Client: The target is an acyl carrier protein from Actinomycetes.

Target sequence: MTQMNDNAPATRTLREEELTARVKDTVIAVLELDISREQLTEDTSLYSSFLGMDSMTLLHLLVTLEQEFGIEIDDEDVMNAEMKKVGSLIDLVGRLVVRDGAR

Starting nanobody, numbered sequentially along the chain: QVQLVESGGGLVQAGGSLRLSCAVSGRISRNLLVGWFRQAPGKEREFVAGIAWRLGFTYVADSAKGRFTISRDNAKNSVYLQMDSLKPEDTALYYCAAADASSIFNIEDPSKWDYWGQGTQVTVSS

Predicted starting complex, target first:
Amino acid sequence: MTQMNDNAPATRTLREEELTARVKDTVIAVLELDISREQLTEDTSLYSSFLGMDSMTLLHLLVTLEQEFGIEIDDEDVMNAEMKKVGSLIDLVGRLVVRDGAR
Amino acid sequence: QVQLVESGGGLVQAGGSLRLSCAVSGRISRNLLVGWFRQAPGKEREFVAGIAWRLGFTYVADSAKGRFTISRDNAKNSVYLQMDSLKPEDTALYYCAAADASSIFNIEDPSKWDYWGQGTQVTVSS
Repeated sequence: MTQMNDNAPATRTLREEELTARVKDTVIAVLELDISREQLTEDTSLYSSFLGMDSMTLLHLLVTLEQEFGIEIDDEDVMNAEMKKVGSLIDLVGRLVVRDGAR
Repeated sequence: QVQLVESGGGLVQAGGSLRLSCAVSGRISRNLLVGWFRQAPGKEREFVAGIAWRLGFTYVADSAKGRFTISRDNAKNSVYLQMDSLKPEDTALYYCAAADASSIFNIEDPSKWDYWGQGTQVTVSS
């Protein structure tokens, strides 16, 4: 019910929504999930049995995200991000896009 | 163009240990996946273990879980397979192999691996 009518400039908000959508679409595609982007909420645990995540699938997801966004994800980035949920992954990609000057 | 050279094979009694090494040279991409396969006479190549060069993720086949450990040393451009509690059925020619992690969906399928070493023999006597 809370209305948020004093948000950041539209350009920043649109960029955040676009990045979120791109990350979610990548997760859905790599994991071959039969769900919509809206059904993959940011609170979804990356390690839930629903996602079917194993170490090879996670590796493939991270490599695909690097290609999608033009970023570099090293093992320290993964460890420091506390990769618990979809929202954590979105936050990681957003930070690395800024750090690496990517889009 | 990745080149792979295995070493560390030999003859060992059951229950013993060996450490295989794979020296990796050439163009090492960010997406390099390095793994070990083995082939006993008359059998197909069997996946043993793999490791992502950059991210360090590992995968170990069910037959080797708890007994074999894969690791890497980036400073020496090497991947290691520590084999403990060896059994006669572990006798095989062991190959180091490499692939691009971004394109591999079935790590256990040898046809998906692009580069192969010459192999090192492991023989486990009872």

Consultant: All structures and effects here come from computation, and none from experiment.

Client: Estimate whether Leu55Gln, in the binder's CDR2, improves, impairs or maintains binding.

Consultant: It likely impairs it. Leu55 lies against the target's Leu62, Asp74 and Asp75. Glutamine rests on the target's Leu59 instead and forms a backbone hydrogen bond with Asp75. Elsewhere, the binder's Phe57 and Tyr59 gain contacts, while its Arg54 loses a hydrogen bond to the backbone of target Ile73. A polar amide is probably a poor substitute for leucine beside the target's hydrophobic side chains.

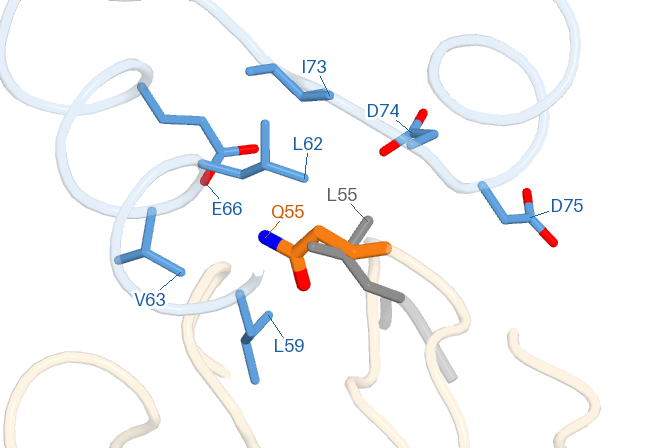
Leu55Gln near target Leu59, Leu62, Asp74 and Asp75, with the old side chain in gray, the new one in orange and the target's residues in blue. Only one of the repeated predictions is pictured each time, with dashes for its possible hydrogen bonds; some don't hold up in repeat predictions, and the text doesn't count them.

Client: Does the Leu55Lys variant bind less well than the parent sequence?

Consultant: Yes, far less well by prediction, and no reliable bound arrangement emerges. Lysine might seem a natural partner for the target's Asp74 and Asp75, but leucine also covers Leu62 there. The cost of placing a charge against that nonpolar surface may outweigh any attraction.

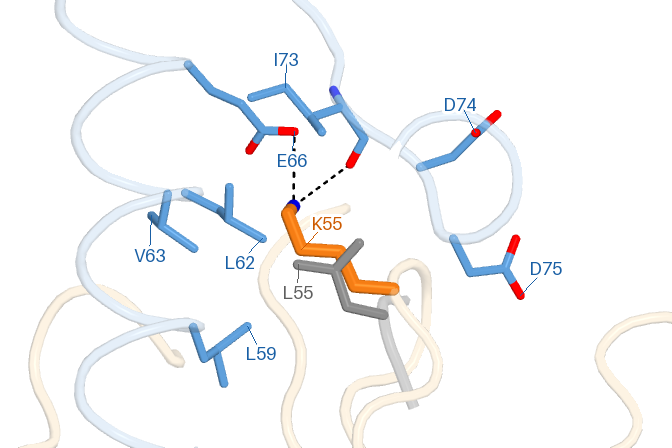
Leu55Lys with target Leu62, Asp74 and Asp75.

Client: Does Leu55Ile make the binder stick better?

Consultant: No, it makes predicted binding worse. Isoleucine touches the target's Leu59 and Asp74 but gives up Leu62 and Asp75. It is about as hydrophobic as leucine and branches closer to the backbone, which suggests that shape matters here too. The parent sequence keeps Leu55.

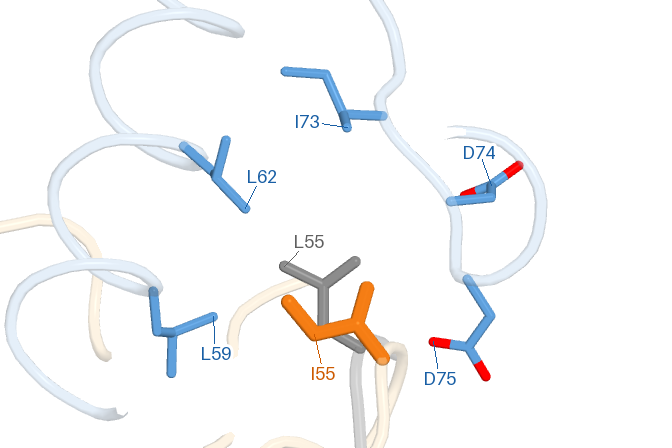
Leu55Ile with target Leu59, Leu62, Asp74 and Asp75.

Client: Is Arg30Gly, in CDR1, an upgrade or a downgrade?

Consultant: A predicted downgrade. Arg30 forms salt bridges with the target's Glu66, Glu72 and Asp74, an acidic cluster spanning a helix and the following loop. Glycine has no side chain and makes no lasting contact. The binder's Leu55 picks up target Ile73, and its Tyr59 bonds to the backbone of target Ser55, but these gains apparently cannot replace the charge pairing.

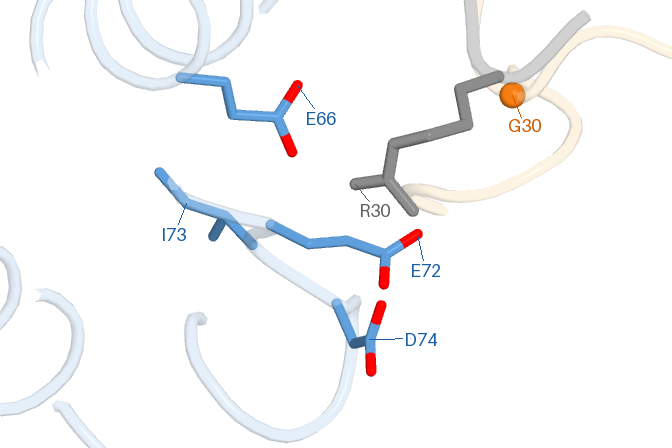
Arg30Gly with target Glu66, Glu72 and Asp74.

Client: Is the Arg30Leu variant predicted to be the better binder?

Consultant: No, it is predicted to be much worse, with no dependable placement on the target. Leucine offers bulk but neither charge nor side-chain hydrogen bonds. It would probably shield the target's carboxylates from water without giving them a partner.

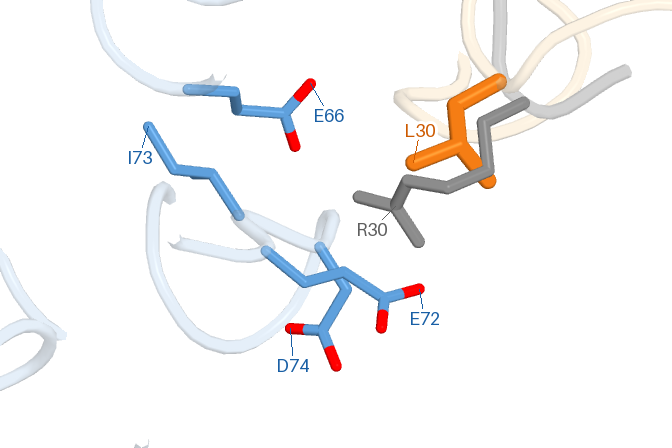
Arg30Leu with target Glu66, Glu72 and Asp74.

Client: What is your estimate for Asn31His, the next position in CDR1?

Consultant: It likely improves binding. Asn31 only grazes the target's Val63 and Glu66, whereas histidine sits against Val63 and Gln67 and hydrogen-bonds to Glu66. Its ring seems to suit a helix face that mixes nonpolar and polar groups.

Other contacts shift too. The binder's Arg30 bonds to the backbone of target Ile73, Leu55 reaches that same residue, and Tyr59 bonds to the backbone of target Ser55. The binder's Arg54 loses its links to Glu66 and Ile73. His31 joins the parent sequence.

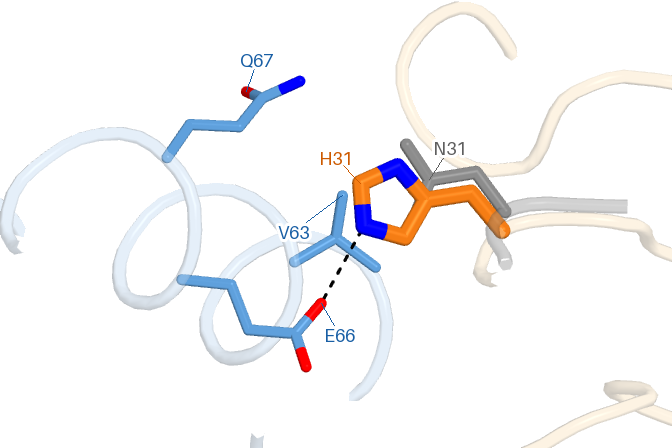
Asn31His with target Val63, Glu66 and Gln67.

Client: Does His31Lys bind less well than this new parent sequence?

Consultant: Yes, it is expected to bind less well. Lysine keeps the contact with the target's Val63 but loses Gln67 and the hydrogen bond to Glu66. A flexible, positively charged chain does not necessarily pair with a nearby acid, and histidine's compact ring probably fits better.

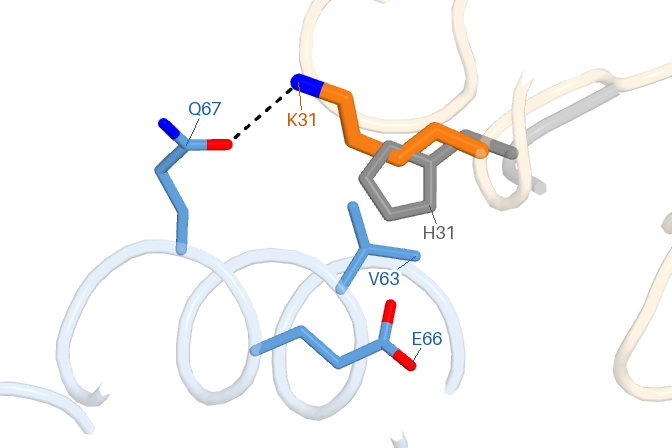
His31Lys with target Val63, Glu66 and Gln67.

Client: Would Ser102Leu, in CDR3, give a tighter hold on the target?

Consultant: No, predicted binding stays roughly where it was. Ser102 makes a backbone hydrogen bond with the target's His60. With leucine, that bond gives way to a nonpolar contact with the target's Val63. The exchange appears to be about even, and the parent sequence retains serine.

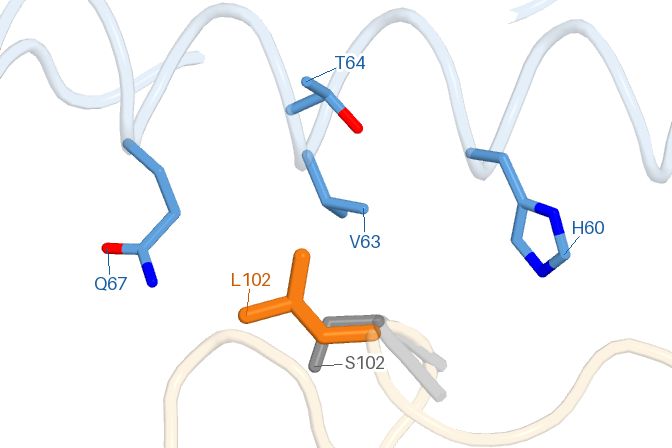
Ser102Leu with target His60 and Val63.

Client: Is Ile107Tyr, further along CDR3, an upgrade or a downgrade?

Consultant: A downgrade, as modelled. Both side chains rest on the target's Met56, so the larger ring finds no new partner. Meanwhile, the binder's Arg30 and Leu55 lose their contacts with target Ile73, and its Tyr59 loses the bond to target Ser55. Tyrosine may nudge the whole binder out of its preferred position.

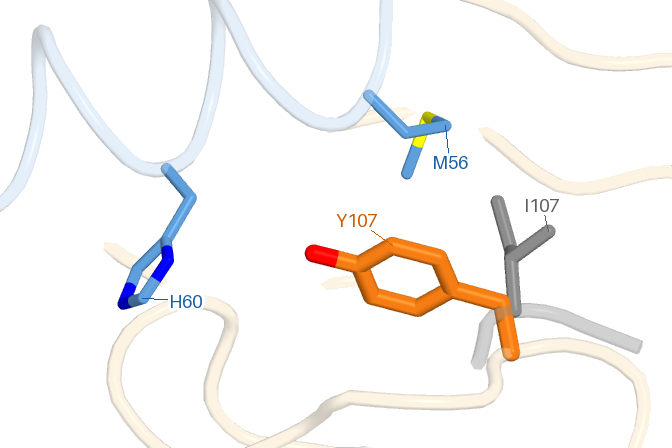
Ile107Tyr with target Met56 and His60.

Client: Is Arg30Tyr predicted to give the better binder?

Consultant: No, a far worse one is predicted. Tyrosine lies against the target's Glu72 and hydrogen-bonds to it, but the salt bridges disappear, along with the bond to the Ile73 backbone. The binder's His31 also loses target Gln67, and its Ser102 loses target His60. A neutral hydroxyl seems unable to serve an acidic cluster as arginine's broad, charged tip does.

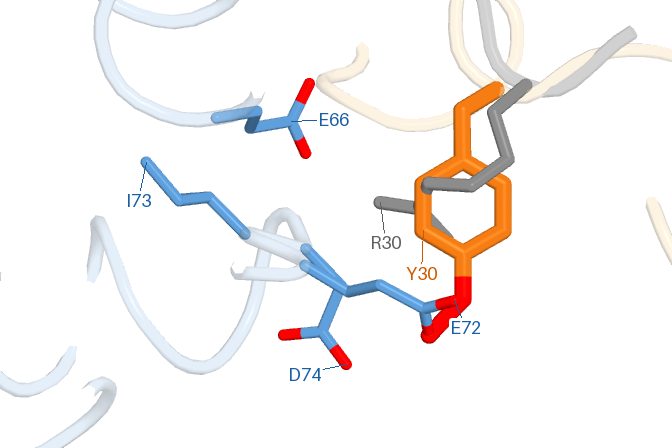
Arg30Tyr with target Glu66, Glu72, Ile73 and Asp74.

Client: Estimate whether Leu55Phe improves, impairs or maintains binding.

Consultant: It likely impairs it severely. In the current parent sequence, Leu55 touches the target's Leu59, Leu62, Ile73 and Asp74. Phenylalanine keeps them all, reaches Val78 and adds a backbone hydrogen bond to Asp75, while the binder's Tyr59 loses contact with target Leu59. These contacts do not explain so large a drop, though the rigid ring may strain the fit.

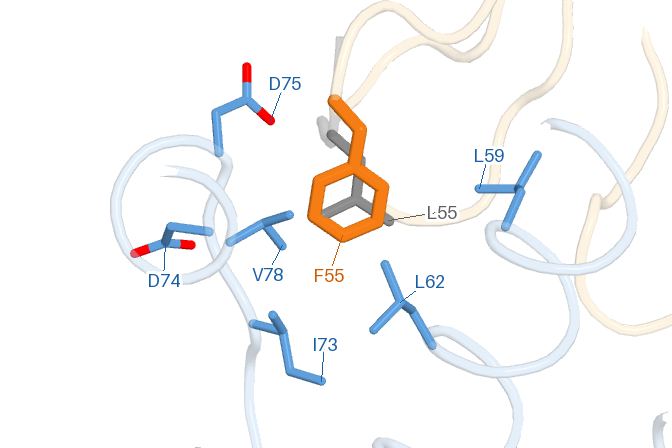
Leu55Phe with target Leu59, Leu62, Ile73, Asp74, Asp75 and Val78.

Client: Does Arg54Thr, in CDR2, bind less well than the parent sequence?

Consultant: No, it is predicted to bind better. Arg54 at this point forms a salt bridge with the target's Asp74, while threonine merely brushes Ile73, Asp74 and Asp75. The contacts alone do not account for the gain. The binder's Arg30 already pairs with Asp74, so another long, positive side chain there may cost more than it contributes. Thr54 is carried forward alongside His31.

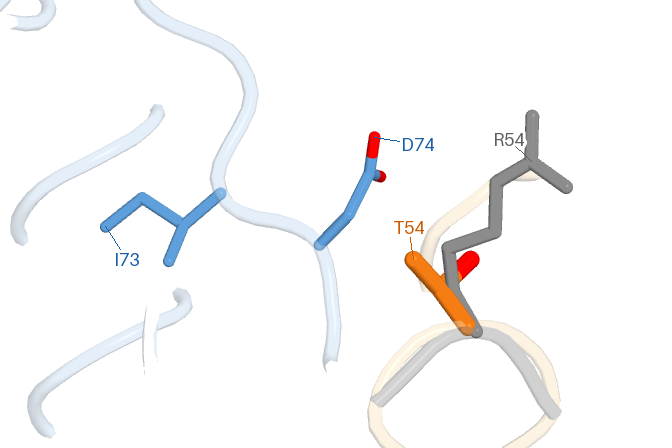
Arg54Thr with target Ile73 and Asp74.

Client: Does Ala101Val, in CDR3, help the binder stick?

Consultant: Yes, it improves predicted binding. Alanine touches only the target's Leu59. Valine extends to His60 and Val63 as well, and makes a backbone hydrogen bond with His60. The binder's Phe57 trades target Leu62 for target Ser55. Valine's extra methyl groups probably fill space that alanine leaves open against the helix, and the mutation enters the parent sequence.

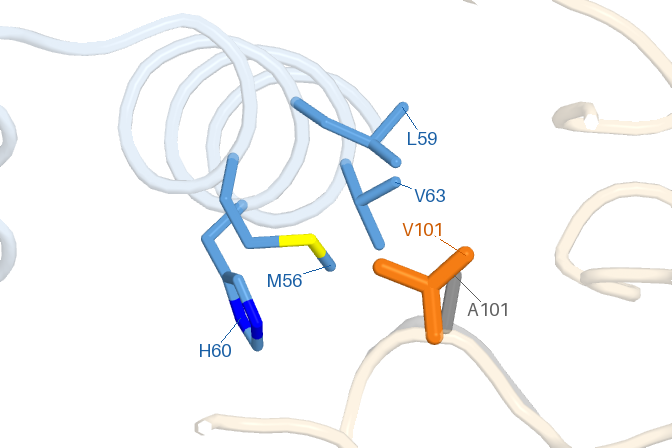
Ala101Val with target Leu59, His60 and Val63.

Client: On this parent sequence, is Arg30Asn an upgrade or a downgrade?

Consultant: A large predicted downgrade, with no convincing bound structure. Asparagine can form hydrogen bonds, but it is short and neutral. It probably cannot span the target's Glu66, Glu72 and Asp74 or balance their charge.

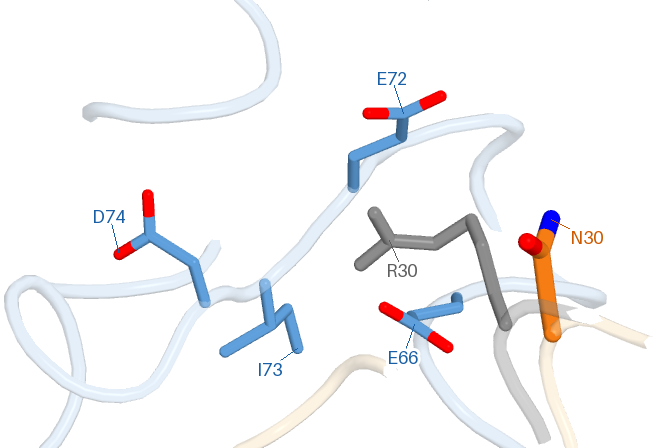
Arg30Asn with target Glu66, Glu72 and Asp74.

Client: With His31, Thr54 and Val101 now in place, is Arg30Gly predicted to be the better binder?

Consultant: No, it is predicted to be far worse, and this time the binder finds no trustworthy position. The same mutation costs less in the starting design, where Arg54 also pairs with the target's Glu66. With threonine at 54, the binder may depend more heavily on Arg30, although the two backgrounds differ at other positions too.

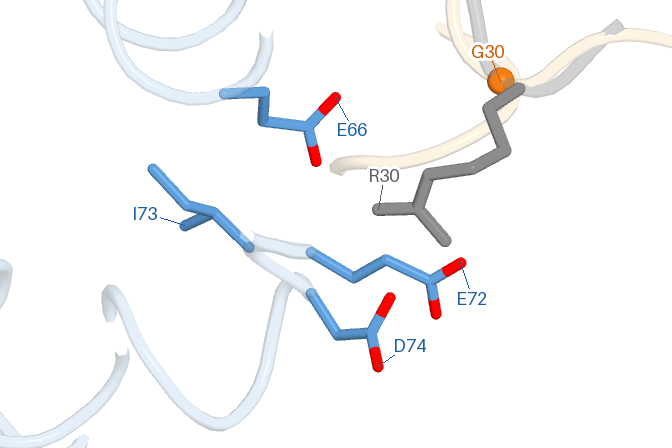
Arg30Gly, laid onto the earlier design's pose, with target Glu66, Glu72 and Asp74.

Client: How do you expect Ala52Arg, in CDR2, to affect binding?

Consultant: It likely impairs it greatly, and no credible complex is obtained. Ala52 sits against the target's Leu59, which the binder's Leu55, Phe57, Tyr59 and Val101 also surround. A long, charged side chain probably has neither room nor a suitable partner there.

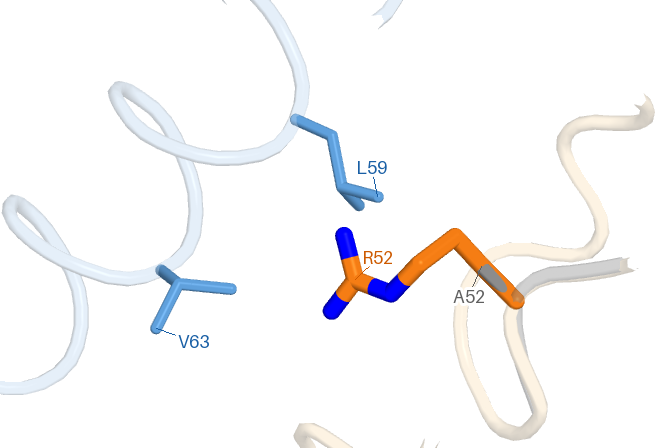
Ala52Arg, laid onto the earlier design's pose, with target Leu59 and Val63.

Client: Which design comes out best overall?

Consultant: The one carrying Asn31His, Arg54Thr and Ala101Val. It is predicted to bind far better than the starting design, and its interface is modelled with confidence.

Final sequence: QVQLVESGGGLVQAGGSLRLSCAVSGRISRHLLVGWFRQAPGKEREFVAGIAWTLGFTYVADSAKGRFTISRDNAKNSVYLQMDSLKPEDTALYYCAAADVSSIFNIEDPSKWDYWGQGTQVTVSS

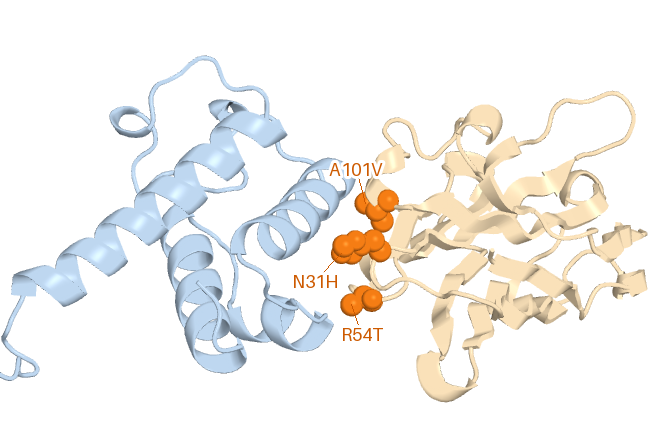
The whole final complex, with the target in pale blue, the binder in pale orange and the side chains that differ from the start as orange spheres.

Client: What does this target want from a binder?

Consultant: The predictions favor well-placed positive charge at the target's acidic patch and closely fitted side chains along its helix. Binder position 30 wants arginine, facing the target's Glu66, Glu72 and Asp74; glycine, leucine, tyrosine and asparagine all fare worse. The binder's framework Arg72 also pairs with target Asp75, though no step tests it.

Around the target's Leu59, the predictions favor modest hydrophobic residues on the binder: alanine at 52, leucine at 55 and valine at 101. Histidine at 31 suits the mixed surface of target Val63, Glu66 and Gln67. Isoleucine at 107 is preferred to tyrosine against target Met56. The binder's Phe57, Tyr59, Ile104 and Phe105 complete the cover from target Ser55 to His60, but are not varied. Position 102 accepts serine or leucine.

The predictions argue against adding positive charge simply because the target is acidic: lysine at binder position 31 or 55 and arginine at 52 all do worse, and threonine is favored over arginine at 54. They also argue against aromatic rings at 55 and 107, and against trading Leu55 for a polar or differently branched side chain.